# Fitting a nanobody to a charged patch of RNA polymerase alpha

This site mixes acidic and basic side chains with an exposed phenylalanine, on a short loop and the helices around it. A binder has to cover the nonpolar surface without leaving the neighbouring polar groups short of partners. The target comes from the alpha subunit of Blastopirellula DNA-directed RNA polymerase, and the binder is a nanobody.

Target sequence: MTRIPLNAAAQESESLMSKLEMSTAEIGLTVRTTNCLEERGIFTVRDLLNCTRADLLSISNFGEKTLEEVYASLESIGFYRKARQAMAV

Starting nanobody: QVQLQESGGGLVQAGGSLRLSCAASGSTSIIRYMGWYRQAPGKEREFVAAISSAGVTFYRDSVKGRFTISRDNAKNTVYLQMNSLKPEDTAVYYCAAHTFVGGRWGSYWGQGTQVTVSS

The two are predicted to dock like this:
Amino acid sequence: MTRIPLNAAAQESESLMSKLEMSTAEIGLTVRTTNCLEERGIFTVRDLLNCTRADLLSISNFGEKTLEEVYASLESIGFYRKARQAMAV
Amino acid sequence: QVQLQESGGGLVQAGGSLRLSCAASGSTSIIRYMGWYRQAPGKEREFVAAISSAGVTFYRDSVKGRFTISRDNAKNTVYLQMNSLKPEDTAVYYCAAHTFVGGRWGSYWGQGTQVTVSS
């Protein structure tokens, strides 16, 4: 590798911080999944990251497949499943 | 406990305007969002608009540019200004308060107020 850009870590942190305020409607979820989240008052990526697996699965019509859709969308914008969530499976 | 009281519904002609109010009482300091949902006969309830305690707003796409949600923090009251109303906006409008306390989400609902838009 020839070099790592100066401030790459800072730029990544700043980018992730701005993504926390994105609407759940803007991250590539289906309309059905978005409606489920909005009915529970979950409107931003930050709100979504504050939900446990159990919180999400308690939503009406929200099962394991829908949960995997949500996690995949979060990962596509830089929020990877944490080790604790992976261990809980 | 959070109690919600809606007001301001009624009958209005297409193209007209209406302003809904929702006053919150009880444990209002735990409210993270207040918002409006609506349910037309034979349809599922749908999200309309919400505002956070910090003043950030969210809208259903079909109402953007016509509806405006706002908040008076001193009165713990939110308003929905509905302009350019269409017959398709006819529904019972529900106020909701969403709370996040101790890592747990909660929701409180008003009893609803009828909005009827005639052609």
């Amino acid at each position: 590798m020839t070099r790592i850009p100066l401030n790459a870590a800072a730029q990544e942190s700043e980018s992730l911080m701005s993504k926390l305020e994105m609407s759940t409607a803007e991250i590539g979820l289906t309309v059905r999944t978005t409606n489920c989240l909005e009915e529970r008052g979950i409107f931003t990526v930050r709100d979504l990251l504050n939900c446990t697996r159990a919180d999400l699965l308690s939503i009406s019509n929200f099962g394991e497949k829908t949960l995997e859709e949500v996690y995949a969308s979060l990962e596509s914008i830089g929020f990877y499943r944490k080790a604790r969530q992976a261990m809980a499976v | 406990q959070v109690q919600l009281q809606e007001s301001g519904g009624g009958l209005v002609q297409a193209g007209g305007s209406l302003r809904l109010s929702c006053a919150a009482s009880g444990s209002t300091s735990i409210i993270r969002y207040m918002g409006w949902y609506r349910q037309a006969p034979g349809k599922e309830r749908e999200f309309v608009a919400a505002i956070s305690s910090a003043g950030v707003t969210f809208y259903r796409d079909s109402v953007k540019g016509r509806f405006t949600i706002s908040r008076d923090n001193a009165k713990n009251t939110v308003y929905l200004q509905m302009n350019s109303l269409k017959p398709e906006d006819t529904a019972v409008y529900y106020c909701a308060a969403h709370t996040f306390v101790g890592g747990r989400w909660g929701s409180y609902w008003g009893q609803g107020t009828q909005v009827t838009v005639s052609s």

All structures and effects on binding here are computed predictions, not measurements. Numbering runs sequentially along each chain and follows no antibody scheme. Each round edits the template, the best nanobody so far.

## The binding loops around target F43 and D47

Round 1. In CDR2, F58 rests against target F43 and T44. What does F58Y do?

Prediction: The effect is positive, and Y58 enters the template. Tyrosine keeps the same partners, so contacts do not explain the gain, though its hydroxyl may suit a partly exposed position.

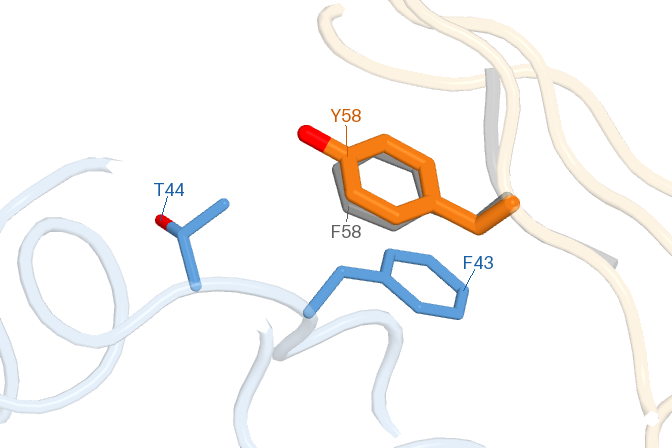
F58Y beside target F43 and T44, with the old side chain gray, the new one orange and target residues blue. These views use one predicted model apiece and draw its polar contacts as dashes; the text counts only contacts that most of the models share.

Round 2. G102 in CDR3 has no lasting contact with the target. How does G102P fare?

Prediction: The effect is neutral, and the template stays. Proline also finds no partner, and the loop appears to tolerate its stiffer backbone.

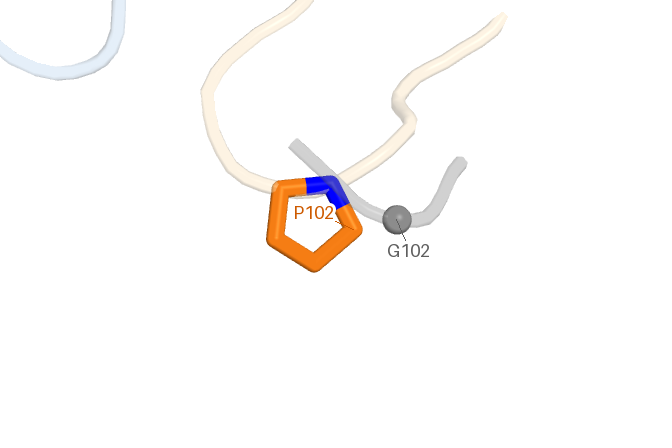
G102P, with no target residue near enough to draw.

Round 3. R32 in CDR1 forms a salt bridge with target D47, Y58 lies on target F43 and T44, and G103 in CDR3 grazes target D55. What follows from R32T+Y58P+G103A?

Prediction: The effect is strongly negative, and the nanobody cannot be placed reliably. Losing a charge pair and an aromatic ring could both matter, as could proline distorting CDR2.

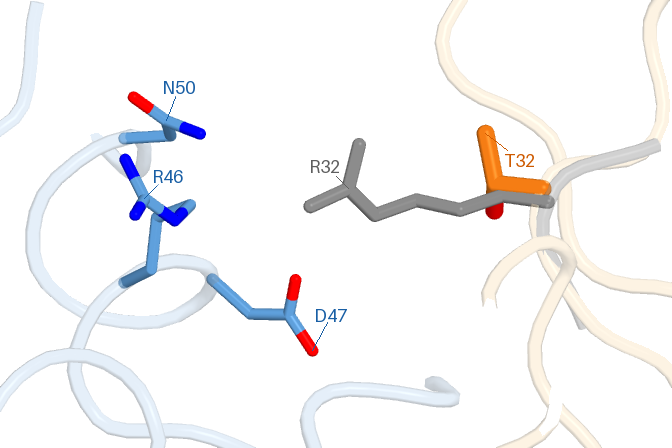
R32T near target R46, D47 and N50, with the variant laid onto the template's pose.

Round 4. Y33 in CDR1 packs against target F43 and D47 and hydrogen-bonds to the latter. What about Y33S?

Prediction: A large negative effect results. Serine only brushes target G41 and F43, and the hydrogen bond disappears, although binder W105 gains contact with target D55. Serine is probably too short to do either of tyrosine's jobs.

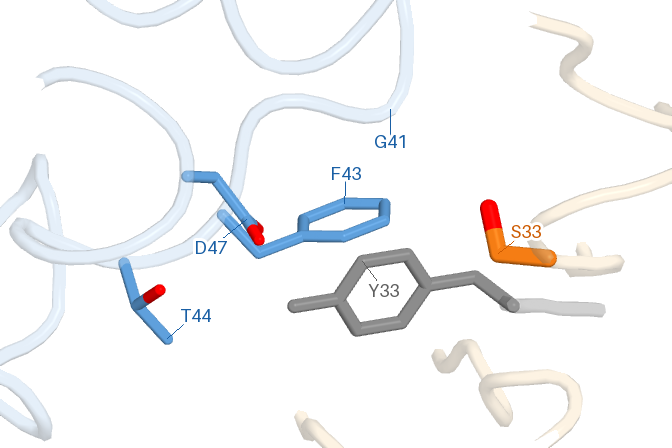
Y33S with target G41, F43, T44 and D47.

## CDR3 and its neighbours along target R40 to C51

Round 5. Y33 sits on target F43 and D47. In CDR3, H98 meets target R40 and G41, F100 meets target N50, and W105 meets target D47 and C51. What does Y33H+H98F+F100I+W105F bring?

Prediction: The effect is positive, and all four edits carry forward. H33 and F98 keep their predecessors' contacts, and I100 adds target R46. F105 spreads over target G41, I42, D47, N50 and C51, with a backbone-to-backbone hydrogen bond to N50. Binder R32 gains a salt bridge to target E21 and a hydrogen bond to T44, while binder R45 loses its bridge to target E39. Smaller side chains may let the loops settle closer, but no single edit can take the credit.

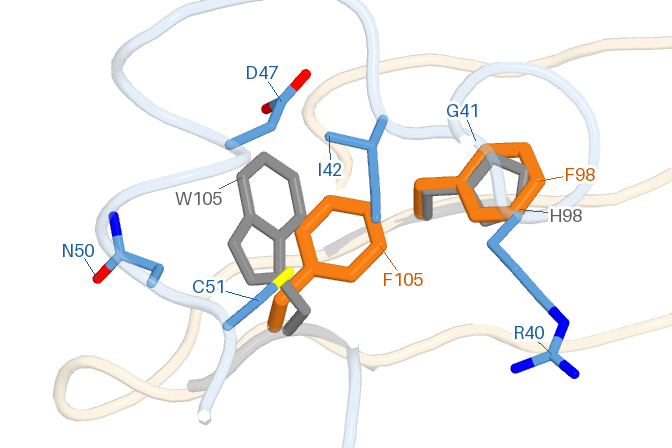
W105F and H98F with target R40, G41, I42, D47, N50 and C51, the old binder laid onto the new pose.

Round 6. H33 contacts target F43 and D47, F98 target R40 and G41, and I100 target R46 and N50. Where does H33Y+F98H+I100Y lead?

Prediction: The effect is negative. Y33 keeps the same partners, H98 touches only target G41, and Y100 packs against target N50 and bonds to its backbone. Framework contacts with target E39 return, but R32 loses target E21 and T44, suggesting a drift back to the earlier fit.

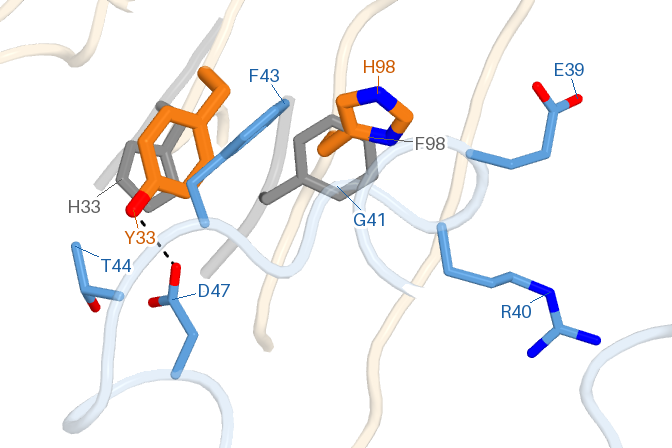
H33Y and F98H among target E39, R40, G41, F43, T44 and D47.

Round 7. F98 lies against target R40 and G41. What does adding a hydroxyl through F98Y do?

Prediction: The effect is sharply negative, with no dependable binding pose. Both histidine and phenylalanine can be accommodated here, so the longer tyrosine may simply lack room against the target loop.

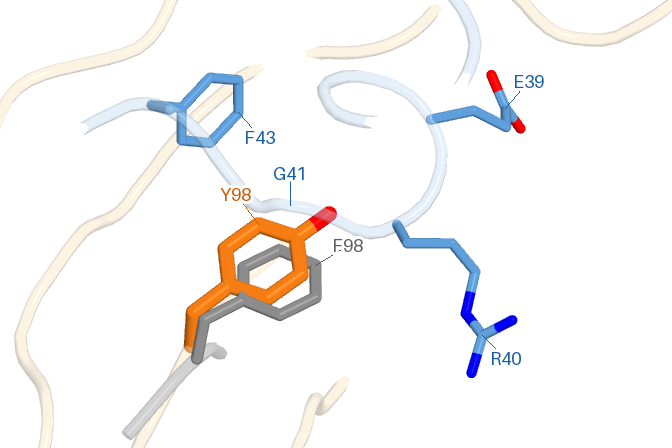
F98Y near target E39, R40, G41 and F43.

Round 8. H33 and Y58 share target F43, H33 also bonds to target D47, I100 touches target R46 and N50, and F105 covers the patch around target I42. How does H33Y+Y58F+I100Y+F105W compare?

Prediction: It has a strongly negative effect. Y33 holds its contacts and F58 adds target T44, but Y100 retains only target N50, and W105 only D47 and C51. R32 again loses target E21 and T44. The bulkier CDR3 rings may prevent close seating.

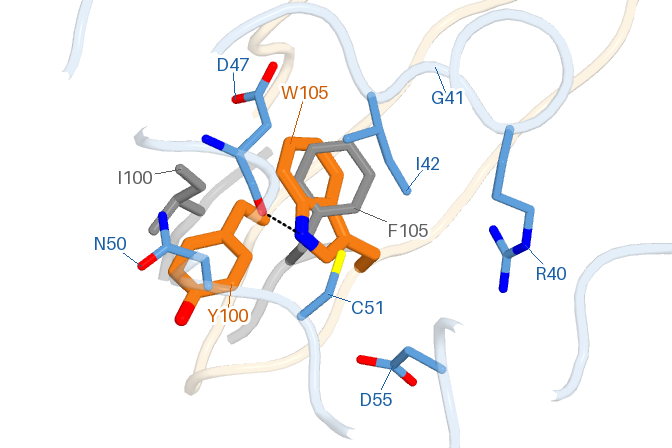
F105W and I100Y with target R40, G41, I42, D47, N50, C51 and D55.

Round 9. V56 in CDR2 and G102 and G106 in CDR3 all lack a steady target partner. What comes of V56T+G102P+G106E?

Prediction: The effect is neutral, so the edits are not kept. T56 stays free, P102 meets target N50, and E106 skims target R40. I100 trades target R46 for I42 and D47, and F105 gains a backbone hydrogen bond to target R40, while binder Y37 loses its bond to target G41. Gains and losses may cancel.

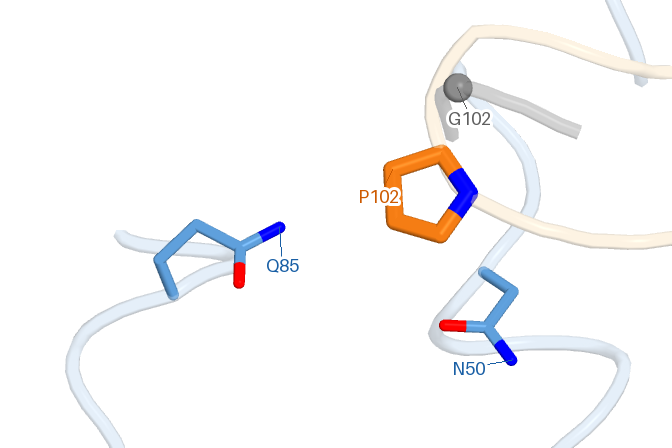
G102P with target N50 and Q85, the old binder laid onto the new pose.

## The acidic surface and the rim

Round 10. R32 pairs with target E21 and D47, H33 bonds to D47, Y58 touches target F43, and F105 covers target I42 and its surroundings. What happens with R32E+H33R+Y58F+F105Y?

Prediction: The effect is heavily negative, and no convincing complex emerges. Glutamate facing two target acids is a plausible cause, but the other edits may contribute.

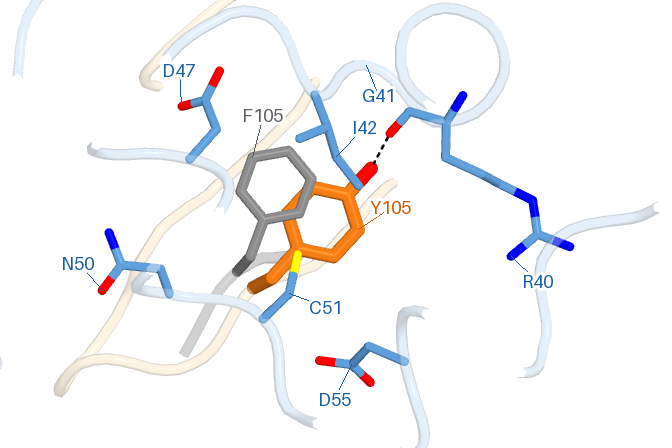
F105Y amid target R40, G41, I42, D47, N50, C51 and D55.

Round 11. H33 rests on target F43 and D47, F98 on target R40 and G41, and I100 on target R46 and N50, while R104 in CDR3 just reaches N50. What about H33K+F98M+I100D+R104T?

Prediction: A large negative effect follows, and the nanobody's position becomes uncertain. Removing two rings and bringing an aspartate near target D47 could each be costly.

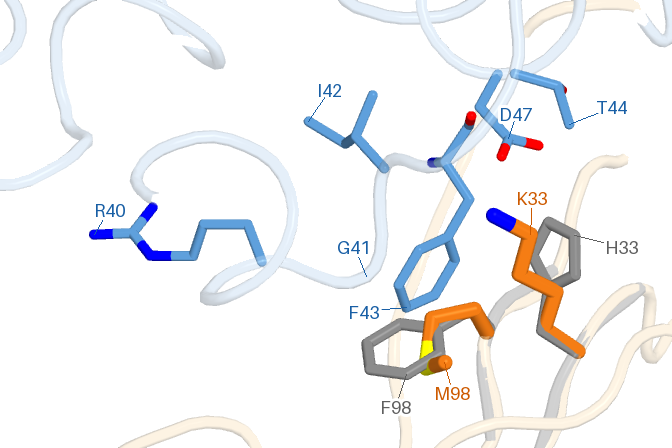
H33K and F98M near target R40, G41, I42, F43, T44 and D47, with the variant laid onto the template's pose.

Round 12. V56 has no regular contact with the target. What does V56T do alone?

Prediction: The effect is negligible, and the template stands. Threonine is similar in size and also stays clear of the target, which probably explains the indifference.

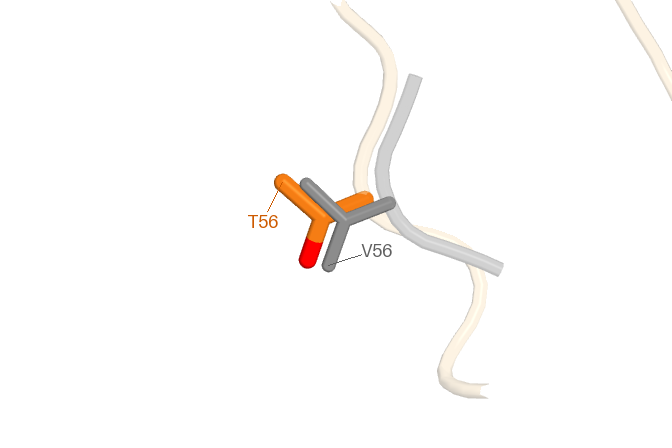
V56T, with no target residue close enough to show.

Round 13. T99, G102 and G106 in CDR3 make no sustained target contact. How does T99V+G102P+G106E fare?

Prediction: The effect is positive, and this becomes the template. P102 meets target N50, E106 grazes target R40, I100 gains target I42 and D47, and the F105 backbone bonds to R40. Framework Y37 and F47 lose hydrogen bonds to target G41 and E39. The contacts resemble round 9 and do not explain the different outcome. V99 has no steady target partner but may help shape the loop, though it is never tested alone.

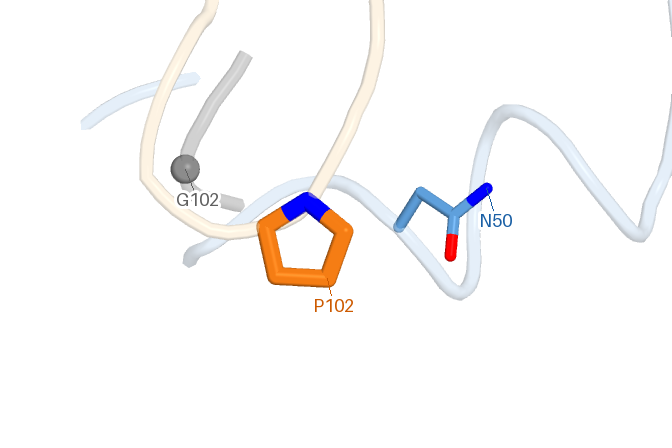
G102P against target N50, the old binder laid onto the new pose.

## The surface from target F43 to N50

Round 14. H33 contacts target F43 and D47, Y58 shares F43, and in CDR3 P102 rests on target N50 while V101 brushes it. What does H33N+Y58L+V101P+P102L produce?

Prediction: The effect is strongly negative. N33 keeps both partners and bonds to the backbone of target G41, and L58 touches target E38 and F43. However, P101 and L102 lose target N50, and the bonds from R32 to target T44 and F105 to target R40 vanish. A reshaped CDR3 may outweigh the new contacts.

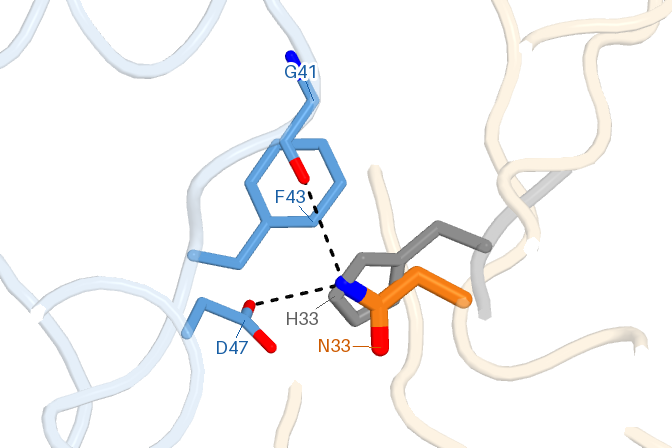
H33N beside target G41, F43 and D47.

Round 15. I100 nestles against target I42 and D47. What is the result of I100Q?

Prediction: This edit has a large negative effect. Glutamine hydrogen-bonds with target G41 and N50 and still touches D47, but leaves I42. P102 loses target N50, and R32 loses target T44. The added bonds apparently cannot replace compact nonpolar packing.

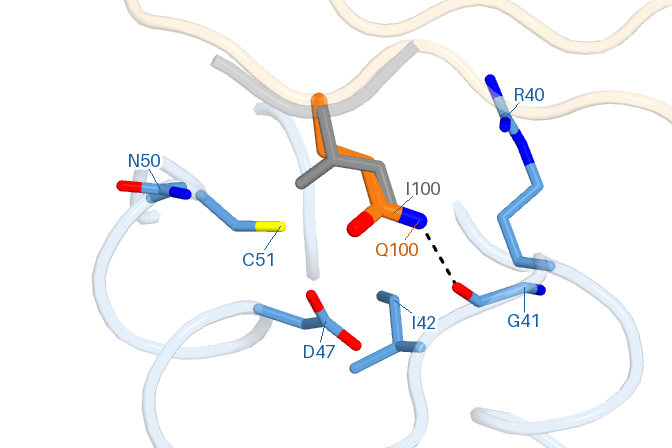
I100Q with target R40, G41, I42, D47, N50 and C51.

Round 16. R32 bonds to target T44 and D47, H33 meets target F43 and D47, I100 target I42 and D47, and P102 target N50. Where does R32N+H33Y+I100F+P102G lead?

Prediction: The effect is strongly negative, and the pose shifts. Y33 keeps its partners, but N32 and G102 disengage, F100 touches only target N50, and Y58 leaves target F43. The lost salt bridge and extra bulk at position 100 may both unsettle the fit.

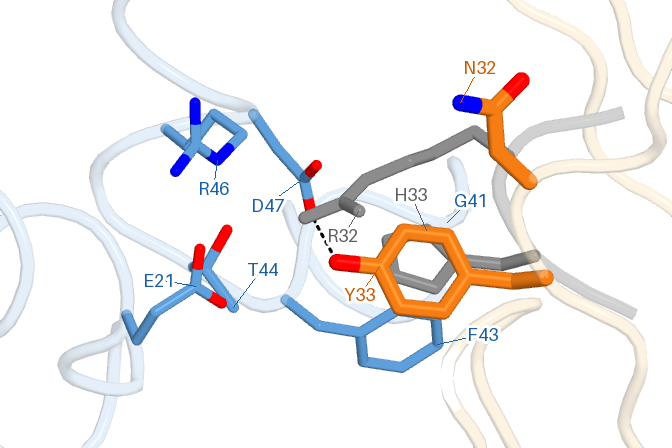
H33Y and R32N with target E21, G41, F43, T44, R46 and D47.

Round 17. Y58 leans on target F43. What does Y58W change?

Prediction: The effect is neutral, so tyrosine stays. Tryptophan reaches target T44 as well as F43, suggesting there is room for a larger ring but little reward.

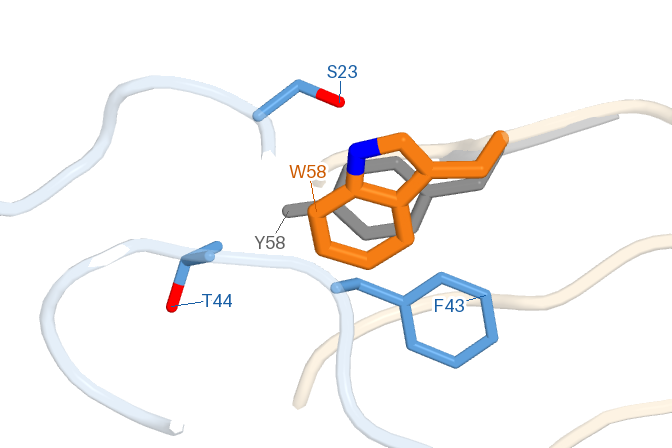
Y58W near target S23, F43 and T44.

## The whole interface

The best design is the template from round 13, carrying Y33H+F58Y+H98F+T99V+F100I+G102P+W105F+G106E. Relative to the start, the predicted effect is strongly positive, and the interface is modelled with confidence.

Final nanobody: QVQLQESGGGLVQAGGSLRLSCAASGSTSIIRHMGWYRQAPGKEREFVAAISSAGVTYYRDSVKGRFTISRDNAKNTVYLQMNSLKPEDTAVYYCAAFVIVPGRFESYWGQGTQVTVSS

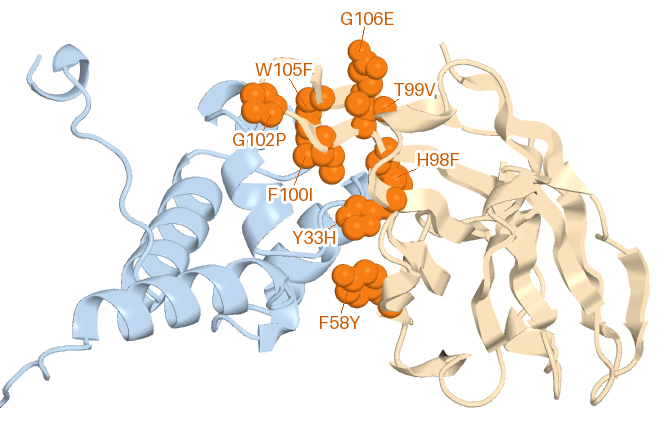
The final complex, with the target pale blue, the binder pale orange and side chains that differ from the start as orange spheres.

The predictions favor a binder that surrounds target F43 with rings and gives target D47 polar partners. Histidine at binder position 33 does both, arginine at 32 supplies the salt bridge, and tyrosine or tryptophan suits 58. Binder F47 and A50 also cover F43, while Y37 and R45 engage target E38 and E39, though no edit tests these positions.

In CDR3, the predictions favor closely fitting nonpolar side chains: phenylalanine at 98 against target R40 and G41, isoleucine at 100 against target I42 and D47, and phenylalanine at 105 across target R40, I42, C51, D55 and I59. Support for H33 and F105 comes only from combined edits, and V99, P102 and E106 likewise help as a group.

The clearest things to avoid are serine at 33, tyrosine at 98 and glutamine at 100, each strongly negative alone in the predictions. Combined edits also argue against replacing R32 or putting large rings at 100. At this site, modelled binding seems to depend more on side-chain fit than on added hydrogen bonds.